# Mutations in a helical minibinder designed against MGME1

The surface covered by the binder was a largely helical face of human mitochondrial genome maintenance exonuclease 1 (MGME1, UniProt Q9BQP7), where nonpolar side chains lay among lysines, arginines and other polar residues. The binder had 103 residues. All structures and binding outcomes described here were computed, and none was measured.

Target sequence: VPQNWFPIFNPERSDKPNASDPSVPLKIPLQRNVIPSVTRVLQQTMTKQQVFLLERWKQRMILELGEDGFKEYTSNVFLQGKRFHEALESILSPQETLKERDENLLKSGYIESVQHILKDVSGVRALESAVQHETLNYIGLLDCVAEYQGKLCVIDWKTSEKPKPFIQSTFDNPLQVVAYMGAMNHDTNYSFQVQCGLIVVAYKDGSPAHPHFMDAELCSQYWTKWLLRLEEYTEKKKNQ

Starting binder sequence: SERIKRLEELAKEILRLVEELEKITDDPYVLYLLDMAELLAEFALDAAKEGDLEEAEELLKWAIEYLEEAVEIVKKLGVSPEIIERLERVLEEAKRTLEELRK

Co-folded model of the target and the binder:
């Protein structure tokens, strides 16, 4: 039970975007600052066992690929993830998807994997947009806010090919979503709030992605777990 | 014990180096290396406080290895030679301190 509980939803905010909302999705720039990001909090509150498992996985990969092969593999995974998110932003952006589309960017198995999900996504309100929780003092960069099957969601896109050296991302995906949601709902750059989440796990081979929908009740349950991780992070840094 | 205090001092020096490196790059792979080094140094502090000095030393060795890779990549990113020289000096001092502790 967190000592400093704070609500995930803001009762003073509408869950319906304003009629005067811009036709272009919001993209608030991420600012460097001294407060931690969601991903840093989650990474830095990994248990010793999780860190040990990551190191063991790393050593197995090095045994198979060699040290240089592992560095190249890891760099390619980061590049593929980056390209996946760039492609999704391009696909979901109304203003630039047809003019400056790199066909190789769109030929990813990950993009094929999410096609059936994208058919149910509409009303995009934010893409690759910064959020800040000024009271709890954390920041994030959310992937997407849009309607999924009629429900306005914070949507987080995940690739499901190693590295599972980010084991925290398979355990922590719901925490990441609710942390972004809570920050957005209390961020003055946004005039509306979101009460649902969606995690979409895409596959390199193009197999149909798996959606995981999170209603408001489930989001509230994971929000409590996120607050505990943030508390742990904060306490850890006081002792430095 | 003096050994525990020296291990704790080394871990804190590693954490300061991590913080410094985080300010000079946005490279995602370097940031991953720094996160791992930070975690390992923090676990080493815990191990040292519990008296498990062999575990603390091993964790610090791994943290330094992550930092070595991070500094090498930062050199290729075109960071100021003065900053690189300072970073390398701090890293070499950390490595020397760890070697002395293992004796």
């Amino acid at each position: 039970v967190p000592q400093n509980w704070f609500p995930i939803f803001n009762p003073e905010r509408s869950d319906k975007p304003n009629a005067s909302d811009p036709s272009v999705p919001l993209k608030i720039p991420l600012q460097r600052n001294v407060i931690p990001s969601v991903t840093r909090v989650l990474q830095q509150t990994m248990t010793k066992q999780q860190v040990f498992l990551l190191e063991r996985w790393k050593q197995r990969m090095i045994l198979e690929l060699g040290e240089d092969g592992f560095k190249e593999y890891t760099s390619n995974v980061f590049l593929q993830g980056k390209r996946f998110h760039e492609a999704l932003e391009s696909i979901l952006s109304p203003q630039e998807t047809l003019k400056e589309r790199d066909e190789n960017l769109l030929k990813s198995g990950y993009i094929e994997s999410v096609q059936h999900i994208l058919k149910d996504v509409s009303g995009v309100r934010a893409l690759e947009s910064a959020v800040q929780h000024e009271t709890l003092n954390y920041i994030g960069l959310l992937d997407c806010v849009a309607e999924y099957q009629g429900k306005l969601c914070v949507i987080d896109w995940k690739t499901s090919e190693k590295p599972k050296p980010f084991i925290q991302s398979t355990f922590d995906n719901p925490l990441q979503v609710v942390a972004y949601m809570g920050a957005m709902n209390h961020d003055t750059n946004y005039s509306f709030q979101v009460q649902c989440g969606l995690i979409v796990v895409a596959y390199k081979d193009g197999s149909p992605a798996h959606p995981h929908f999170m209603d408001a009740e489930l989001c509230s349950q994971y929000w409590t777990k996120w607050l505990l991780r943030l508390e742990e992070y904060t306490e850890k840094k006081k002792n430095q | 014990s003096e050994r525990i205090k020296r291990l704790e001092e080394l871990a804190k020096e590693i954490l300061r180096l991590v913080e410094e490196l985080e300010k000079i790059t946005d490279d995602p792979y370097v940031l991953y290396l720094l996160d791992m080094a930070e975690l390992l140094a923090e676990f080493a502090l815990d191990a040292a406080k519990e008296g498990d000095l062999e575990e603390a030393e091993e964790l610090l060795k791994w943290a330094i290895e992550y930092l070595e890779e991070a500094v090498e990549i930062v050199k290729k990113l075109g960071v100021s030679p003065e900053i690189i020289e300072r970073l390398e000096r701090v890293l070499e001092e950390a490595k020397r301190t760890l070697e002395e502790l293992r004796k």

Each step mutated the current lead, the best design up to that point, and was compared with it. The starting design could not be placed reliably on the target.

## Step 1: E to R at positions 22 and 50, K to E at position 61

Reversing one charge in each of helices 1, 2 and 3 left predicted binding equally poor. Neither design had a dependable binding mode from which to read contacts, and the starting design remained the current lead.

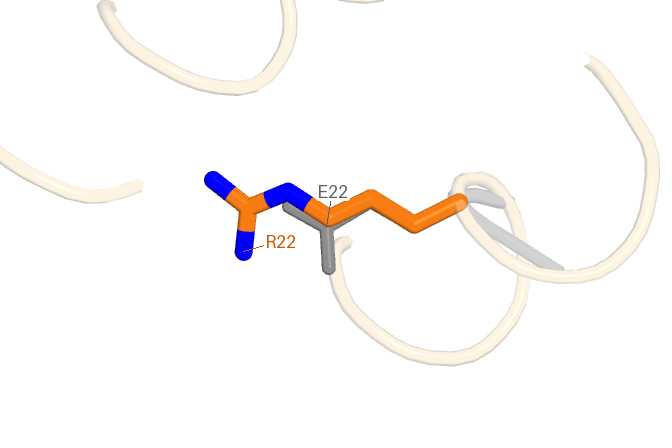
E to R at position 22, with the old binder overlaid on the new pose, the old side chain gray and the new orange; target residues, blue in close-ups, are too distant to appear. In every panel, a dashed line is a polar contact in that particular model; the discussion ignores those that don't recur across predictions.

## Step 2: D to W at position 35, M to W at position 36, Y to W at position 66

Two tryptophans in helix 2 and one in helix 3 were predicted to be neutral. The added aromatic surface left the binder's placement uncertain, and the mutations were dropped.

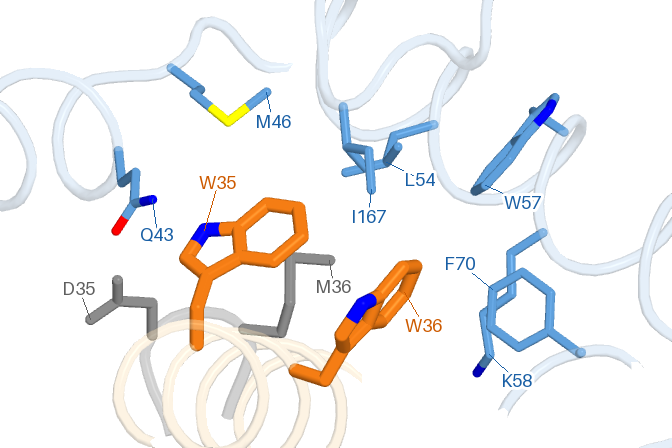
D to W at position 35 and M to W at position 36, with target residues including Q43, M46, L54 and W57.

## Step 3: E to R at positions 22 and 50, M to I at position 36

With both arginines and an isoleucine in helix 2, predicted affinity was far higher, and this design became the current lead. It adopted a defined pose, with binder I36 grazing target M46 and L54.

Binder R22 lay near target R40, and binder R50 near target K48. These like-charge pairings did not explain the gain. The design differed from that of step 1 at both positions 36 and 61, so no single mutation could be credited.

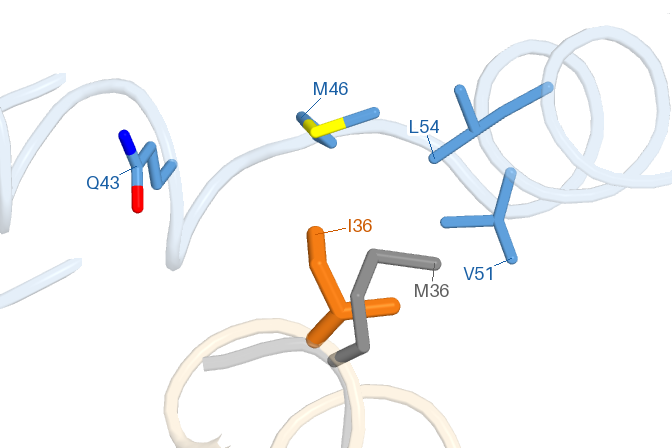
M to I at position 36, with target Q43, M46, V51 and L54.

## Step 4: Y to W at position 29, E to W at position 55

These tryptophans, in helices 2 and 3, were predicted to weaken binding greatly and were discarded. Binder Y29 had rested on target T74, S75 and F78 and hydrogen-bonded to T74. Its replacement reached target K164 and I167 but lost that bond and the S75 contact. Binder W55 traded a salt bridge with target K48 for packing against F52. Either lost polar interaction may have mattered.

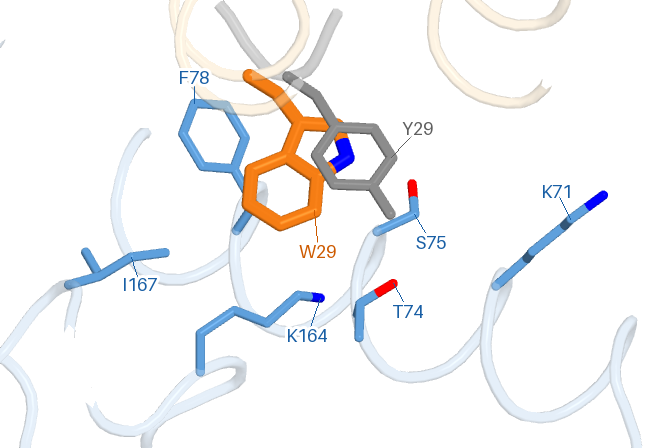
Y to W at position 29, with target residues including T74, S75, F78, K164 and I167.

## Step 5: D to E at position 35, I to M at position 36

Predicted affinity was essentially unchanged by this helix 2 pair, and the current lead stood. The longer binder E35 kept the salt bridge to target R40, adding packing on R40 and Q43 and another hydrogen bond to Q44. Binder M36 made only marginal contacts, while binder L40 lost its packing on target V51.

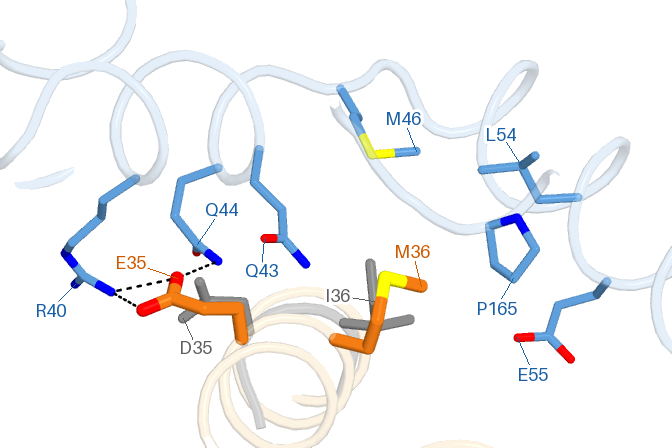
D to E at position 35 and I to M at position 36, with target residues including R40, Q43, Q44 and L54.

## Step 6: I to M at position 36, I to E at position 73

Restoring methionine alongside a glutamate in helix 3 was expected to enhance affinity slightly, and both were carried forward. Binder M36 now settled against target L54, which isoleucine had only brushed. Position 73 had no persistent contact before or after. The flexible methionine may have fitted better here, although it had brought no evident gain in step 5.

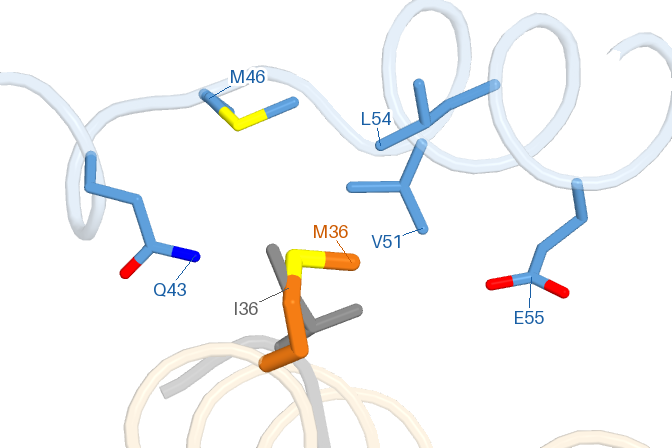
I to M at position 36, with target Q43, M46, V51, L54 and E55.

## Step 7: E to M at position 73

Predicted affinity increased with this single mutation, which entered the current lead. Binder M73 only skimmed target S75, and binder D35 gained a backbone hydrogen bond to target Q43. The direct contact hardly explained the gain; a nonpolar residue may instead have steadied this part of helix 3.

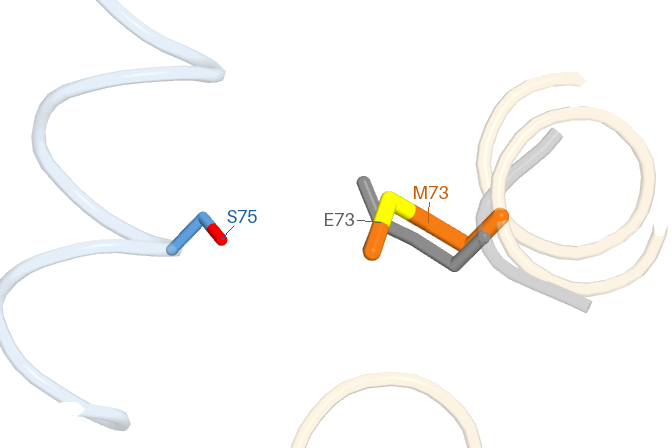
E to M at position 73, with target S75.

## Step 8: M to L at position 73

Leucine at the same site was predicted to be neutral and was not adopted. The faint contact with target S75 disappeared, while contacts elsewhere were both gained and lost. Methionine's touch on the target therefore seemed dispensable.

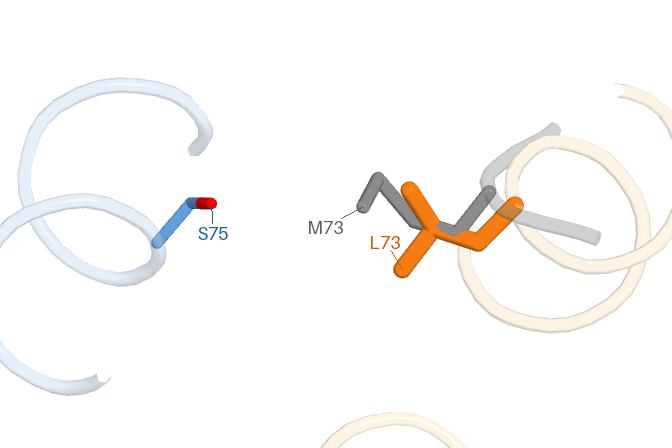
M to L at position 73, with target S75.

## Step 9: W to Y at position 62, M to I at position 73

These helix 3 mutations left predicted affinity about the same, so the current lead was retained. Binder Y62 lay against target F52 and E55, as tryptophan had, suggesting that a smaller aromatic ring could serve. Binder I73 made no lasting target contact.

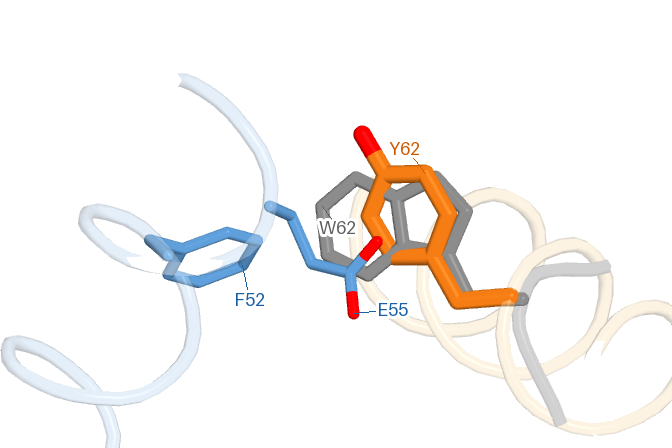
W to Y at position 62, with target F52 and E55.

## Step 10: D to Q at position 46, M to I at position 73

No appreciable change in affinity was expected from glutamine in helix 2 paired with the isoleucine, and neither was kept. Binder position 46 did not engage the target steadily as either acid or amide, consistent with its charge mattering little.

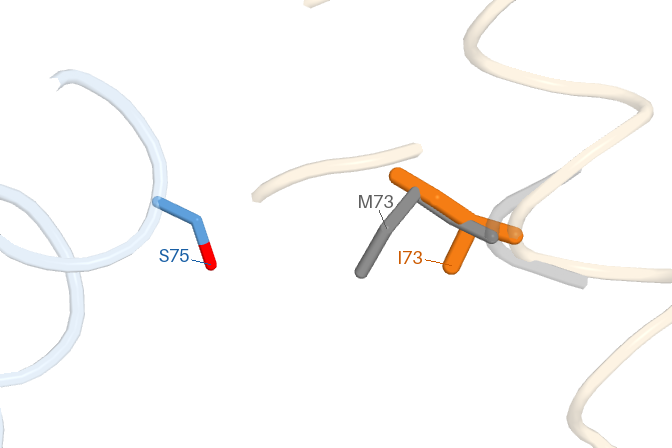
M to I at position 73, with target S75.

## Step 11: K to E at position 23, M to I at position 73

A charge reversal in helix 1, again with the isoleucine, was predicted to be neutral and was set aside. Binder E23 was opposite in charge to target R32 but scarcely reached it, forming no salt bridge.

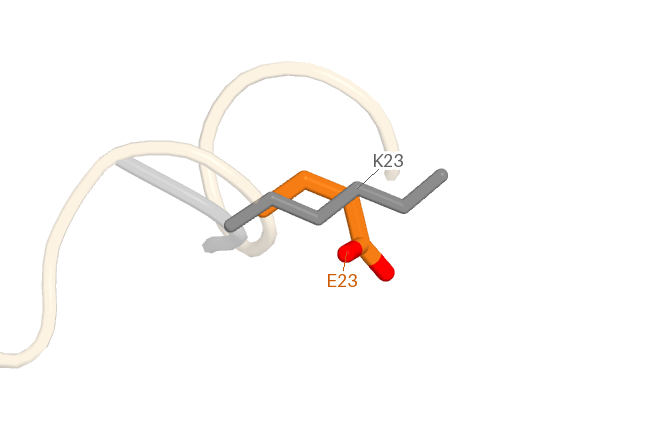
K to E at position 23, with no target residue near enough to be drawn.

## Step 12: E to S at position 42, M to T at position 73

Introducing two small hydroxyl side chains was predicted to be deleterious, and the current lead was kept. In helix 2, binder E42 had formed salt bridges with target K236 and K237. Serine preserved only the hydrogen bond to target Q240, and binder D35 also lost its bridge to target R40.

The missing charge pairs offered a plausible cause. However, binder T73, which just reached target K71, also replaced a larger nonpolar residue and may have contributed.

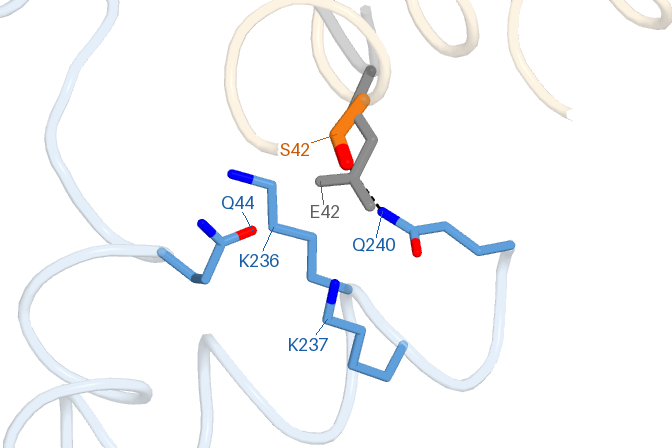
E to S at position 42, with target Q44, K236, K237 and Q240.

## Step 13: E to W at position 69, M to E at position 73

This helix 3 pair was predicted to strengthen binding and was carried forward. Whereas binder E69 had leaned on target K71 alone, W69 spread across target F70, K71 and T74. Binder Y29 also gained a hydrogen bond to the backbone of target K71, while binder E73 had no stable contact.

The new design differed from the step 6 lead only at position 69, which tied the gain to tryptophan. Its broad ring probably covered nonpolar surface that glutamate could not.

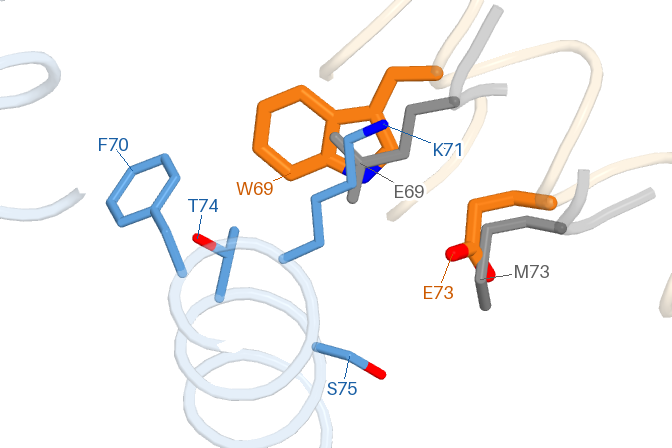
E to W at position 69 and M to E at position 73, with target F70, K71, T74 and S75.

## Step 14: E to Q at position 58, Y to F at position 66

Predicted affinity decreased with these conservative helix 3 mutations, and both were rejected. Binder Y66 had hydrogen-bonded to target E55; phenylalanine, lacking the hydroxyl, only brushed target E55 and K58. Binder position 58 had no regular contact in either form, making the lost hydroxyl the likelier, though unproven, cause.

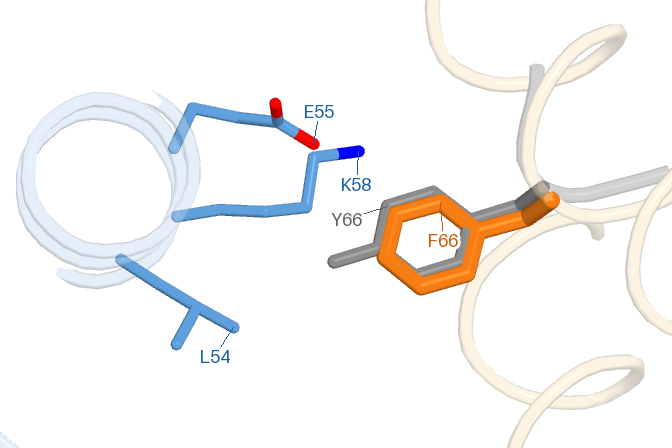
Y to F at position 66, with target L54, E55 and K58.

## Step 15: D to S at position 35

Serine at this helix 2 site had little effect on predicted affinity and was not retained. It gave up the salt bridge to target R40 but hydrogen-bonded to target Q43, while binder E19 paired with R40, perhaps compensating. The bond from binder Y66 to target E55 also disappeared, so its loss alone might not explain step 14.

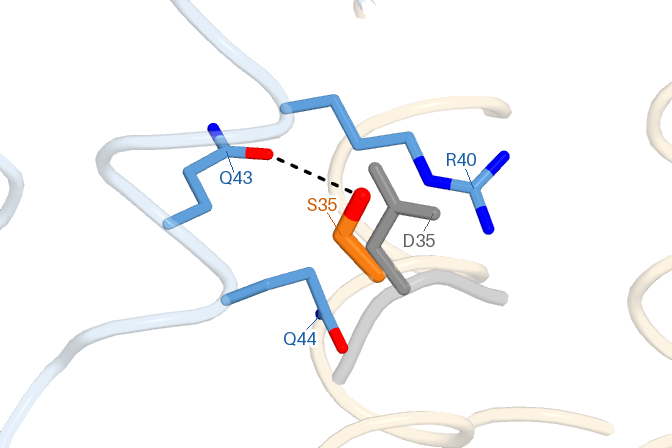
D to S at position 35, with target R40, Q43 and Q44.

## Step 16: F to W at position 43, E to Q at position 58

A larger ring in helix 2, combined with the glutamine, was predicted to be neutral, leaving the current lead in place. Binder W43 covered target T47, K48 and V51, just as phenylalanine had. Binder Q58 again made no steady contact, and its apparent tolerance here pointed further toward position 66 in step 14.

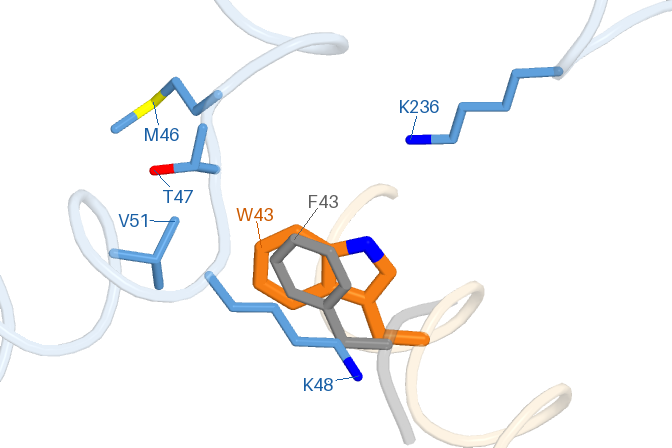
F to W at position 43, with target M46, T47, K48, V51 and K236.

## The final design and what the predictions favored

The best design came from step 13, with predicted affinity far higher than at the start and a confidently modelled interface. It carried E to R at positions 22 and 50, E to W at position 69, and I to E at position 73.

Final binder sequence: SERIKRLEELAKEILRLVEELRKITDDPYVLYLLDMAELLAEFALDAAKRGDLEEAEELLKWAIEYLEWAVEEVKKLGVSPEIIERLERVLEEAKRTLEELRK

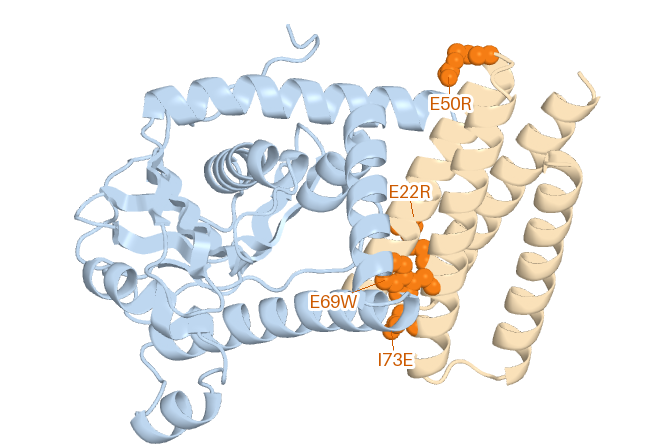
The final complex, with the target pale blue, the binder pale orange and side chains that differ from the start as orange spheres.

The predictions favored aromatic and other nonpolar side chains along binder helices 2 and 3. Binder Y29, Y32 and W69 covered the target patch formed by F70, K71, T74, S75 and F78, with the clearest evidence for tryptophan at position 69. Binder M36, L39, F43, L59 and W62 covered the target stretch from M46 to E55. Around these, acids met the target's basic residues: binder D26 paired with R32, D35 with R40, E38 with R40 and K237, E42 with K236 and K237, E55 with K48, and E72 with K71.

Alternative aromatics appeared tolerated at binder positions 43 and 62, as did serine at 35. Methionine or leucine was preferred to glutamate at 73, although neither was tried with W69. The predictions disfavored tryptophans at 29 and 55 together, serine at 42 with threonine at 73, and phenylalanine at 66 with glutamine at 58. Each of these pairs removed a salt bridge or a tyrosine hydrogen bond, which argued for keeping acids at 42 and 55 and tyrosines at 29 and 66.